Editing a nanobody against an XRE family transcriptional regulator

The target is an XRE family transcriptional regulator from Burkholderiales.

Target sequence: MREKRRATTLTRARAFGQRASDVRVDWFRLLDQLKDEGYSLYDVSFFTEIPKSTLIGYKNGSQPPYHQGLCLVQFWAEATGNGIADVPTVNQFSFMA

Starting nanobody, numbered sequentially along the chain: QVQLVESGGGLVQAGGSLRLSCAASGYISSFNILGWFRQAPGKEREGVAAMFNSDGRLLYADSVKGRFTISRDKGKNTVYLQMDSLKPEDTATYYCAAIDRSSGGGAIQHWGQGTQVTVSS

A model of the two together, with the target as the first chain:
């Protein structure tokens, strides 16, 4: 009776569980890597057709809509020669040093 | 190893035309992007026209759409920029650039030395 009704610790851990889902593209670092490769924000704007003022917003923490995010990652991969899996990420819940 | 050499720049009156050429030494048939950039004194470098190898897509800066045409010889090592209806605002040093696909990982940017275009009013 009691054992069947206890939600298992594993079931609750899964309900809380998904640390991988807390990982985001690090747009500042992505744009900074493009700058390190010699692409100004004007260049990035040219290649992605995203206005420079909008790219400044992404550098400063605004989140791109899905379509523009894909364009940025794809251009970054082509321009730097990195694979999509190498895209910079940040874990928004990590507070460790 | 790729070396890019631009030619075809010069002085032209507003409304005139020029054709820039970019000759490449070496093998660039596997590049990711070919493009033309320009920089006027005191201004940021800006993209003018580009060609993507993956799908053949062309990009143009809004300021040159309808006036400039990027093209390439069929499988050859020469890229062109046809510039029509030139304006004094088009005055700049024009650079050819290639983003080469490296099999050793990464991408390699190749830049030419630049050719001057001066458009007088």
């Amino acid at each position: 009776m009691r054992e069947k009704r206890r939600a298992t610790t594993l079931t609750r851990a899964r309900a809380f569980g998904q640390r991988a889902s807390d990982v985001r593209v690090d747009w500042f670092r992505l744009l900074d890597q493009l700058k390190d490769e010699g692409y100004s924000l004007y260049d990035v704007s040219f290649f992605t057709e995203i206005p420079k003022s909008t790219l400044i917003g992404y550098k400063n923490g605004s989140q791109p809509p899905y379509h523009q995010g894909l364009c940025l990652v794809q251009f970054w991969a082509e321009a730097t020669g990195n694979g999509i899996a190498d895209v910079p990420t940040v874990n928004q819940f990590s507070f460790m040093a | 190893q790729v070396q890019l050499v631009e030619s075809g720049g010069g002085l032209v009156q507003a409304g005139g035309s020029l054709r820039l050429s970019c000759a490449a030494s070496g093998y660039i048939s596997s590049f990711n992007i070919l493009g033309w950039f320009r920089q006027a004194p005191g201004k940021e470098r800006e993209g003018v026209a580009a060609m993507f190898n993956s799908d053949g897509r062309l990009l143009y800066a809004d300021s040159v759409k309808g006036r400039f045409t990027i093209s390439r010889d069929k499988g050859k090592n020469t890229v062109y920029l046809q510039m029509d209806s030139l304006k004094p605002e088009d005055t700049a040093t024009y650079y050819c650039a290639a983003i080469d696909r490296s099999s050793g990982g990464g991408a390699i940017q190749h830049w030419g030395q630049g050719t001057q275009v001066t458009v007088s009013s």

All structures and binding outcomes here are computational predictions, and none has been measured.

In which direction does the nanobody edit p.Ser102Gly, in CDR3, push predicted binding?

Result: Nowhere; it stays about level. Ser102 has no steady target contact, and glycine only grazes the target's Glu78, Ala79 and Gly81. Elsewhere, binder Ile99 gains packing against target Phe47 while binder Ala107 loses packing against target Thr80, perhaps an even trade. The starting design remains the running best.

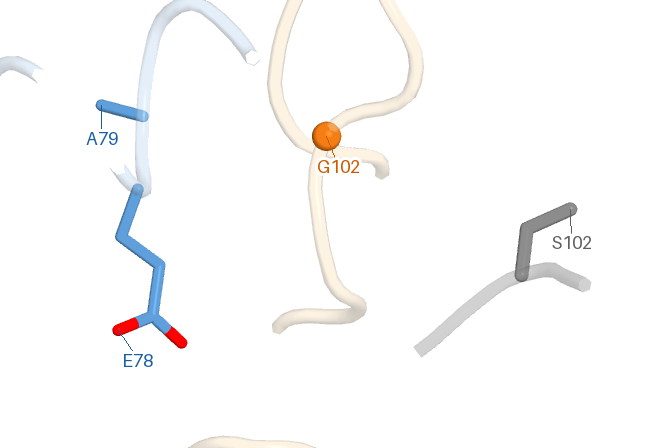
The p.Ser102Gly site with target Glu78 and Ala79, showing the old side chain in gray, the new residue in orange and target residues in blue. Each close-up shows one of several predicted models, with close polar atoms joined by dashes; some don't hold up in repeat predictions, and the text doesn't count them.

What is the expected binding outcome of p.Asn32Arg, in CDR1?

Result: Likely impaired. Asn32 hydrogen-bonds to the backbone of target Glu78, which may call for a short polar side chain. The arginine variant cannot be placed reliably on the target and is dropped.

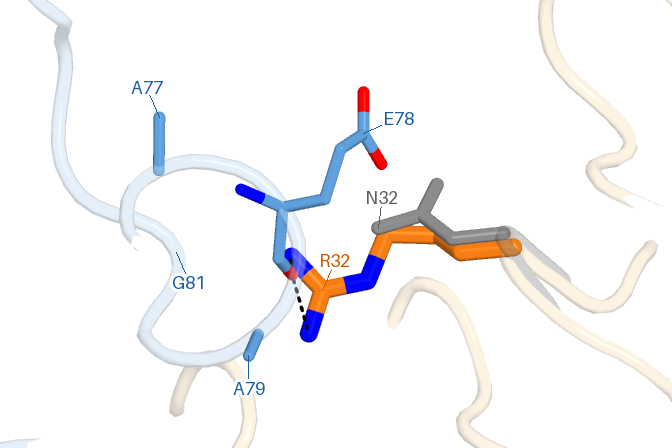
The p.Asn32Arg site with target Ala77, Glu78, Ala79 and Gly81.

Does p.Gly106Arg, in CDR3, reduce the binder's predicted affinity?

Result: No, it raises it. Glycine brushes target Thr80 and Gly81, whereas arginine just reaches target Glu37, and binder Phe52 gains packing against target Phe47. Attraction between opposite charges may help, though the Glu37 contact is marginal. This variant becomes the running best.

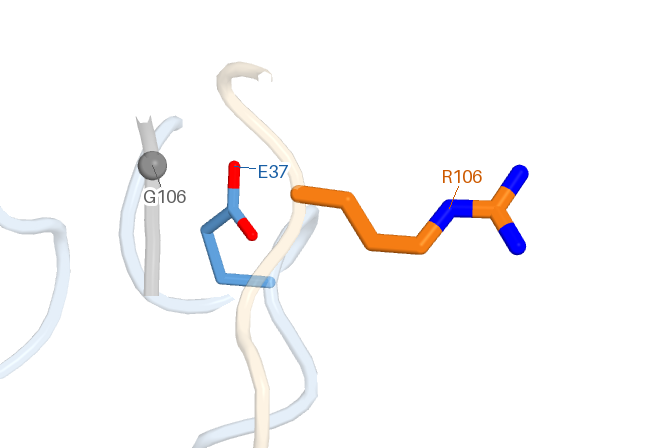
The p.Gly106Arg site with target Glu37.

Do p.Asn32Val in CDR1 and p.Gln109Ile in CDR3 together reduce modelled binding?

Result: Yes, sharply. Valine's side chain cannot reproduce Asn32's hydrogen bond to the backbone of target Glu78, and isoleucine replaces a glutamine resting on target Tyr39. With paired edits and no dependable model of the complex, neither can be blamed alone. Both are discarded.

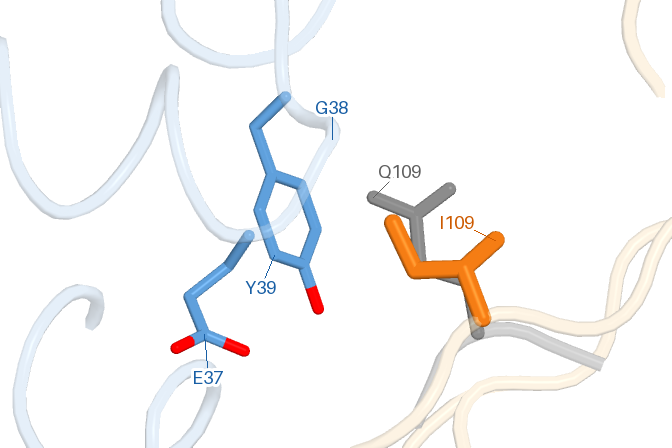
The p.Gln109Ile site with target Glu37, Gly38 and Tyr39.

Which way does p.Phe52Gly, in CDR2, move predicted binding?

Result: Steeply downward. Phe52 lies against target Phe47, and glycine removes the ring altogether. Lost aromatic packing or a looser loop could be responsible, but the variant's placement is uncertain. Phe52 stays.

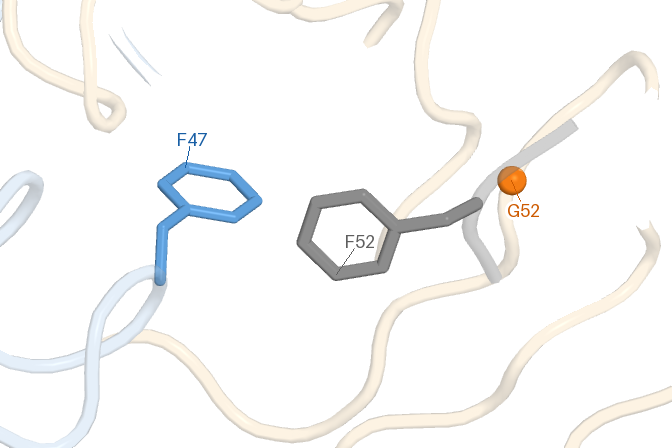
The p.Phe52Gly variant laid onto the earlier pose, with target Phe47.

How are p.Asp100Ile and p.Gln109Ile, both in CDR3, expected to affect binding together?

Result: Binding is likely much improved. Position 109 lies against target Tyr39 before and after, while position 100 has no steady target contact either way. Nearby, binder Arg106 gains a salt bridge to target Glu37, and binder Ala107 a backbone-to-backbone hydrogen bond with target Thr80. The loop may sit better, although this variant cannot separate the edits' effects. Both enter the running best.

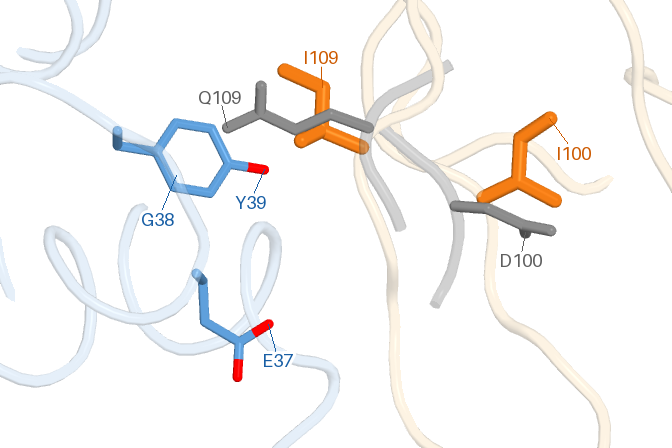
The p.Asp100Ile and p.Gln109Ile sites with target Glu37, Gly38 and Tyr39.

Does p.Phe52Tyr, in CDR2, reduce computed affinity?

Result: Yes, greatly. In the running best, Phe52 lightly touches target Phe47 and Glu78; tyrosine holds no steady contact. Since glycine also fares badly, the site may need a ring without a polar hydroxyl, though such light contacts hardly explain so large a loss. The edit is dropped.

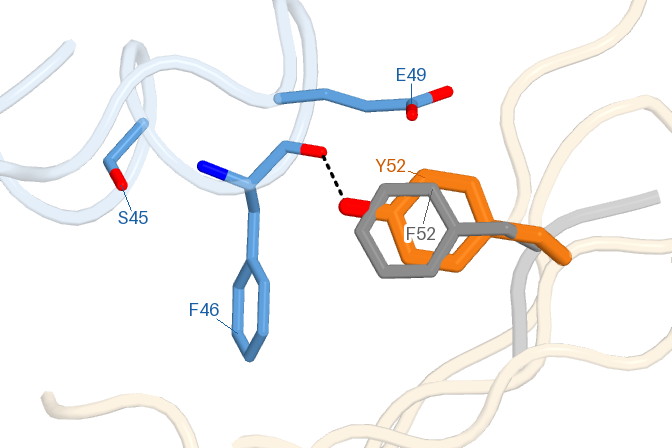
The p.Phe52Tyr site with target Ser45, Phe46 and Glu49.

Does p.Ala50Trp, in CDR2, reduce predicted binding?

Result: Yes, severely. Alanine's methyl group nestles against target Phe46 and Phe47, probably leaving too little room for tryptophan. No reliable bound arrangement emerges, and Ala50 is kept.

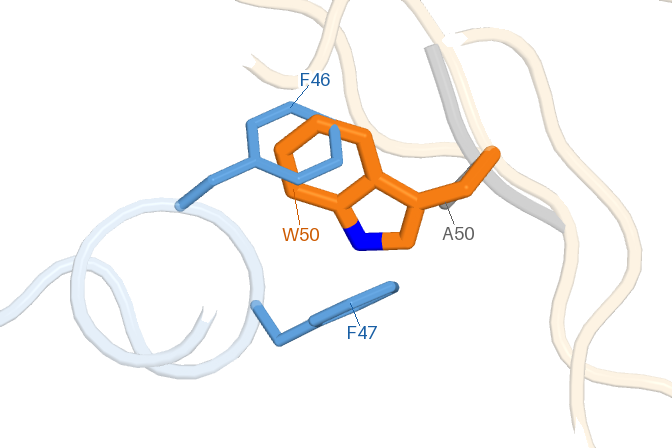
The p.Ala50Trp variant laid onto the earlier pose, with target Phe46 and Phe47.

In which direction does p.Arg57Val, in CDR2, push modelled binding?

Result: Far downward. Arg57 forms a salt bridge with target Glu49, which short, uncharged valine cannot do. That loss is a plausible cause, although the variant's position on the target is unresolved. Arg57 stays.

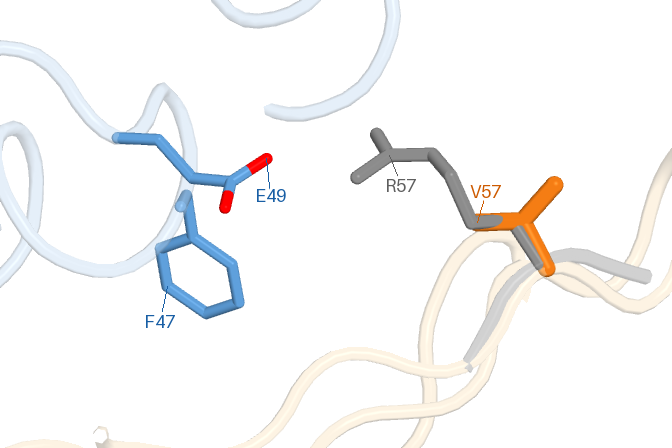
The p.Arg57Val variant laid onto the earlier pose, with target Phe47 and Glu49.

What binding outcome is expected from p.Arg106Tyr with p.Ile109Leu, both in CDR3?

Result: Likely much impaired. Tyrosine gives up the salt bridge to target Glu37 and merely skims target Thr80 and Gly81, while leucine maintains packing with target Tyr39. The lost charge pair is a suspect, but neither edit is tested alone. Neither is kept.

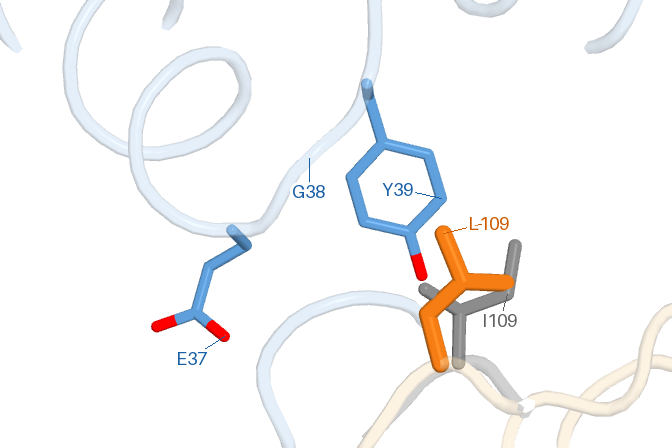
The p.Ile109Leu site with target Glu37, Gly38 and Tyr39.

Does p.Ile99Leu, in CDR3, lower predicted affinity?

Result: Yes, by a wide margin. Ile99 fits against target Tyr39 and Ala79, whereas the leucine variant yields no trustworthy complex. Leucine has the same size but branches farther from the backbone, suggesting that shape matters here. Ile99 remains.

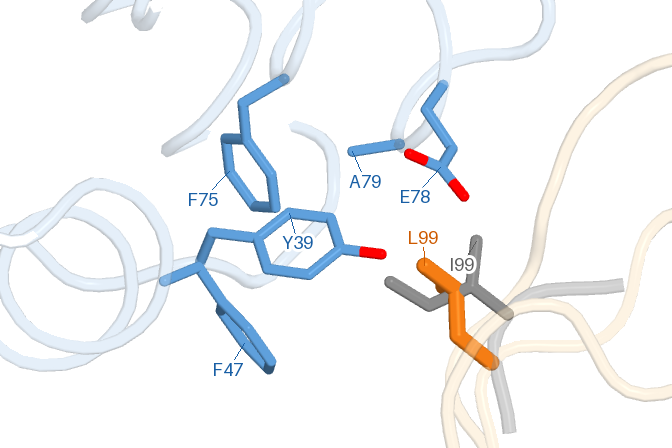
The p.Ile99Leu site with target Tyr39, Phe47, Phe75, Glu78 and Ala79.

Do p.Arg101Ser and p.Ala107Arg, together in CDR3, reduce computed binding?

Result: Yes, heavily. Serine loses Arg101's packing and hydrogen bond with the backbone of target Gly81. Arg107 spreads over target Glu78 through Gly81 and bonds to the Glu78 backbone, but forfeits alanine's backbone bond with Thr80. Binder Asn32, Arg57 and Ile99 also lose their respective links to target Glu78, Glu49 and Ala79, suggesting wider disruption. Both edits are dropped.

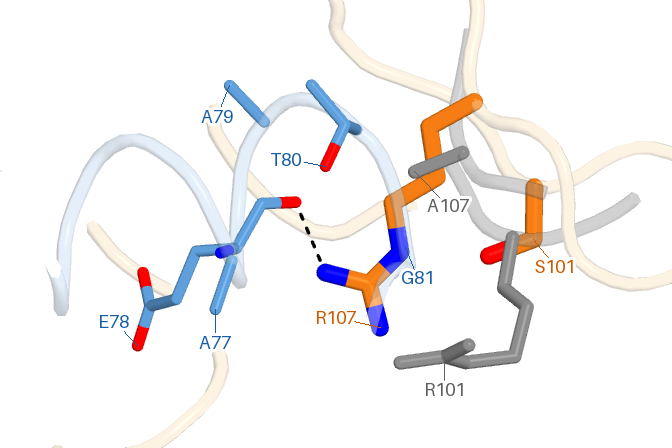
The p.Arg101Ser and p.Ala107Arg sites with target Ala77 through Gly81.

Which way does the CDR3 reversion p.Ile109Gln push predicted binding?

Result: Neither way, appreciably. Glutamine still lies against target Tyr39 and adds a hydrogen bond to the target's Glu37 backbone. Binder Ile33 gains some packing, while binder Phe37 and Ile99 lose some. Because this variant retains Ile100, the earlier paired gain probably comes mainly from p.Asp100Ile, perhaps through loop shape. The running best keeps Ile109.

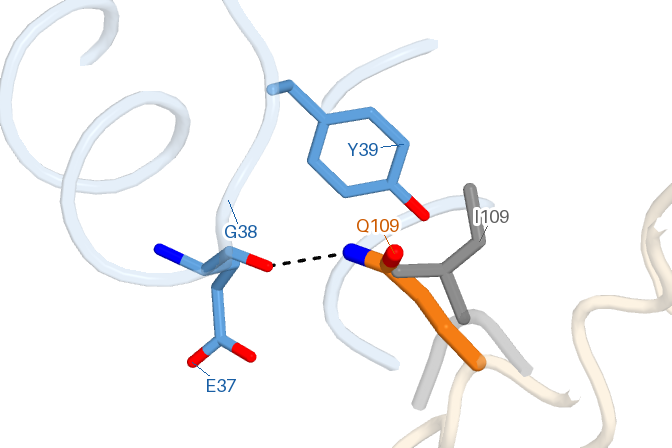
The p.Ile109Gln site with target Glu37, Gly38 and Tyr39.

What is the expected effect on binding of p.Gly105Pro, in CDR3?

Result: Likely a large loss. Glycine grazes target Gly81, and proline grazes target Thr80, Gly81 and Asn82, so contacts explain little. Proline may forbid a backbone shape the loop needs. Gly105 stays.

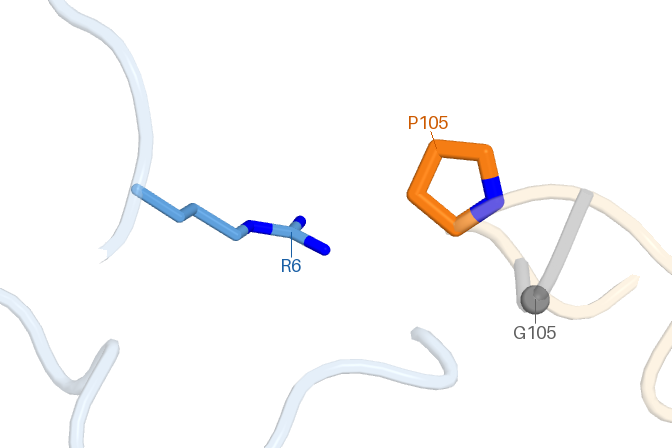
The p.Gly105Pro site with target Arg6.

Does p.Ile109Met, in CDR3, reduce modelled affinity?

Result: Yes, it reduces it. Methionine preserves packing with target Tyr39, while binder Phe37 loses packing with target Asp43. The glutamine variant loses that contact too without a penalty, so the cause is unclear. The edit is not kept.

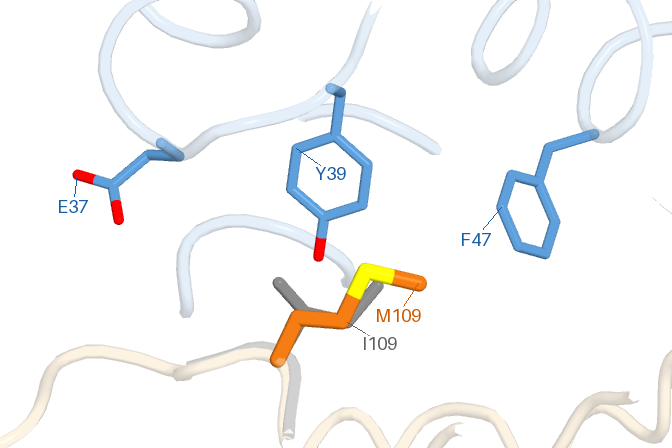
The p.Ile109Met site with target Glu37, Tyr39 and Phe47.

Do p.Phe31Ile in CDR1 and p.Ile109Phe in CDR3 together reduce predicted binding?

Result: Yes, greatly. Position 31 has no steady target contact with either residue, and Phe109 still meets target Tyr39. However, binder Ile33, Phe37 and Ile99 lose packing with target Phe75, Asp43 and Ala79, respectively. Either edit might shift how the nanobody sits, and both are discarded.

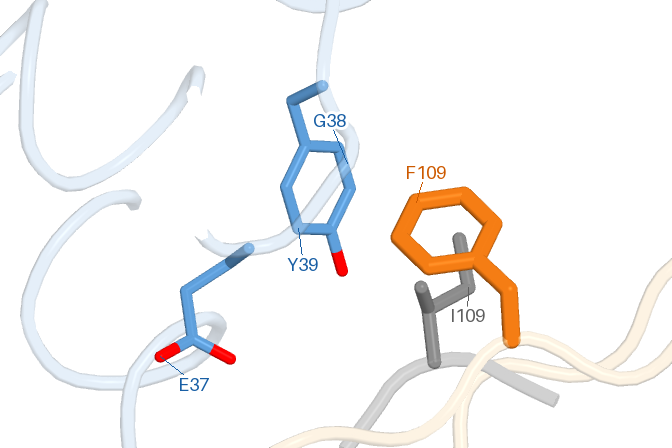
The p.Ile109Phe site with target Glu37, Gly38 and Tyr39.

In which direction does p.Ser54Arg, in CDR2, push computed binding?

Result: Upward. Serine hydrogen-bonds to target Glu78; arginine forms a salt bridge with it and also lies along target Gln74. Its length and positive charge appear to suit this helix face. The edit joins the running best.

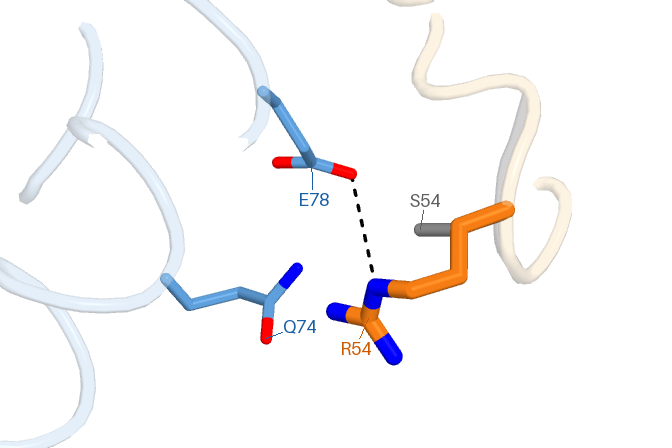
The p.Ser54Arg site with target Gln74 and Glu78.

How is binding expected to change with p.Arg54Tyr, at the same position?

Result: It is likely much impaired. Tyrosine hydrogen-bonds to target Gln74 and rests against both Gln74 and Glu78, but the salt bridge disappears. With neutral serine and tyrosine both trailing arginine, charge seems to matter more than bulk. Arg54 stays.

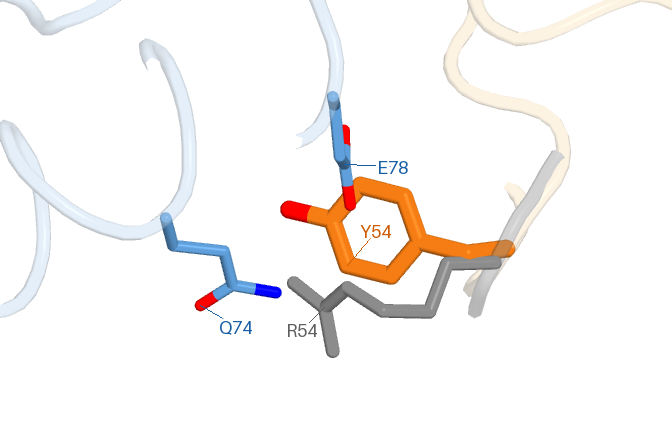
The p.Arg54Tyr site with target Gln74 and Glu78.

The overall best design carries p.Ser54Arg, p.Asp100Ile, p.Gly106Arg and p.Gln109Ile. Its interface is modelled confidently, and it is predicted to bind far better than the starting nanobody.

Final sequence: QVQLVESGGGLVQAGGSLRLSCAASGYISSFNILGWFRQAPGKEREGVAAMFNRDGRLLYADSVKGRFTISRDKGKNTVYLQMDSLKPEDTATYYCAAIIRSSGGRAIIHWGQGTQVTVSS

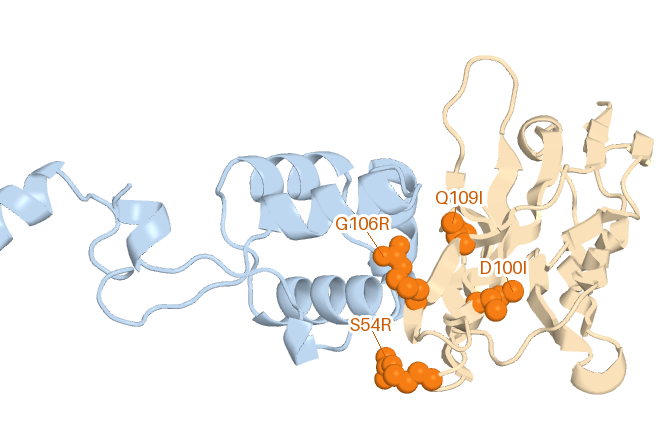
The final complex, with the target pale blue, the binder pale orange and side chains that differ from the start as orange spheres.

Against this target, the predictions favor closely fitted nonpolar side chains over its Tyr39, Phe46, Phe47, Phe75 and Ala79. On the binder, that means small Ala50, aromatic Phe52 and beta-branched Ile99, with Ile33, Phe37 and Leu59 supplying packing that no edit tests. Position 109 accepts isoleucine or glutamine more readily than methionine.

Around this patch, they favor positive charges facing the target's acids: binder Arg54, Arg57 and Arg106 pair with target Glu78, Glu49 and Glu37, respectively, and the unedited framework Arg45 pairs with target Asp43. They also favor preserving the hydrogen bonds from binder Asn32, Arg101 and Ala107 to the target's backbone. Within CDR3, Ile100 and Gly105 appear to matter despite little or no target contact.

The changes they argue against are bulk at binder position 50, glycine or tyrosine at 52, arginine at 32, leucine at 99, proline at 105, and neutral replacements for salt-bridging arginines.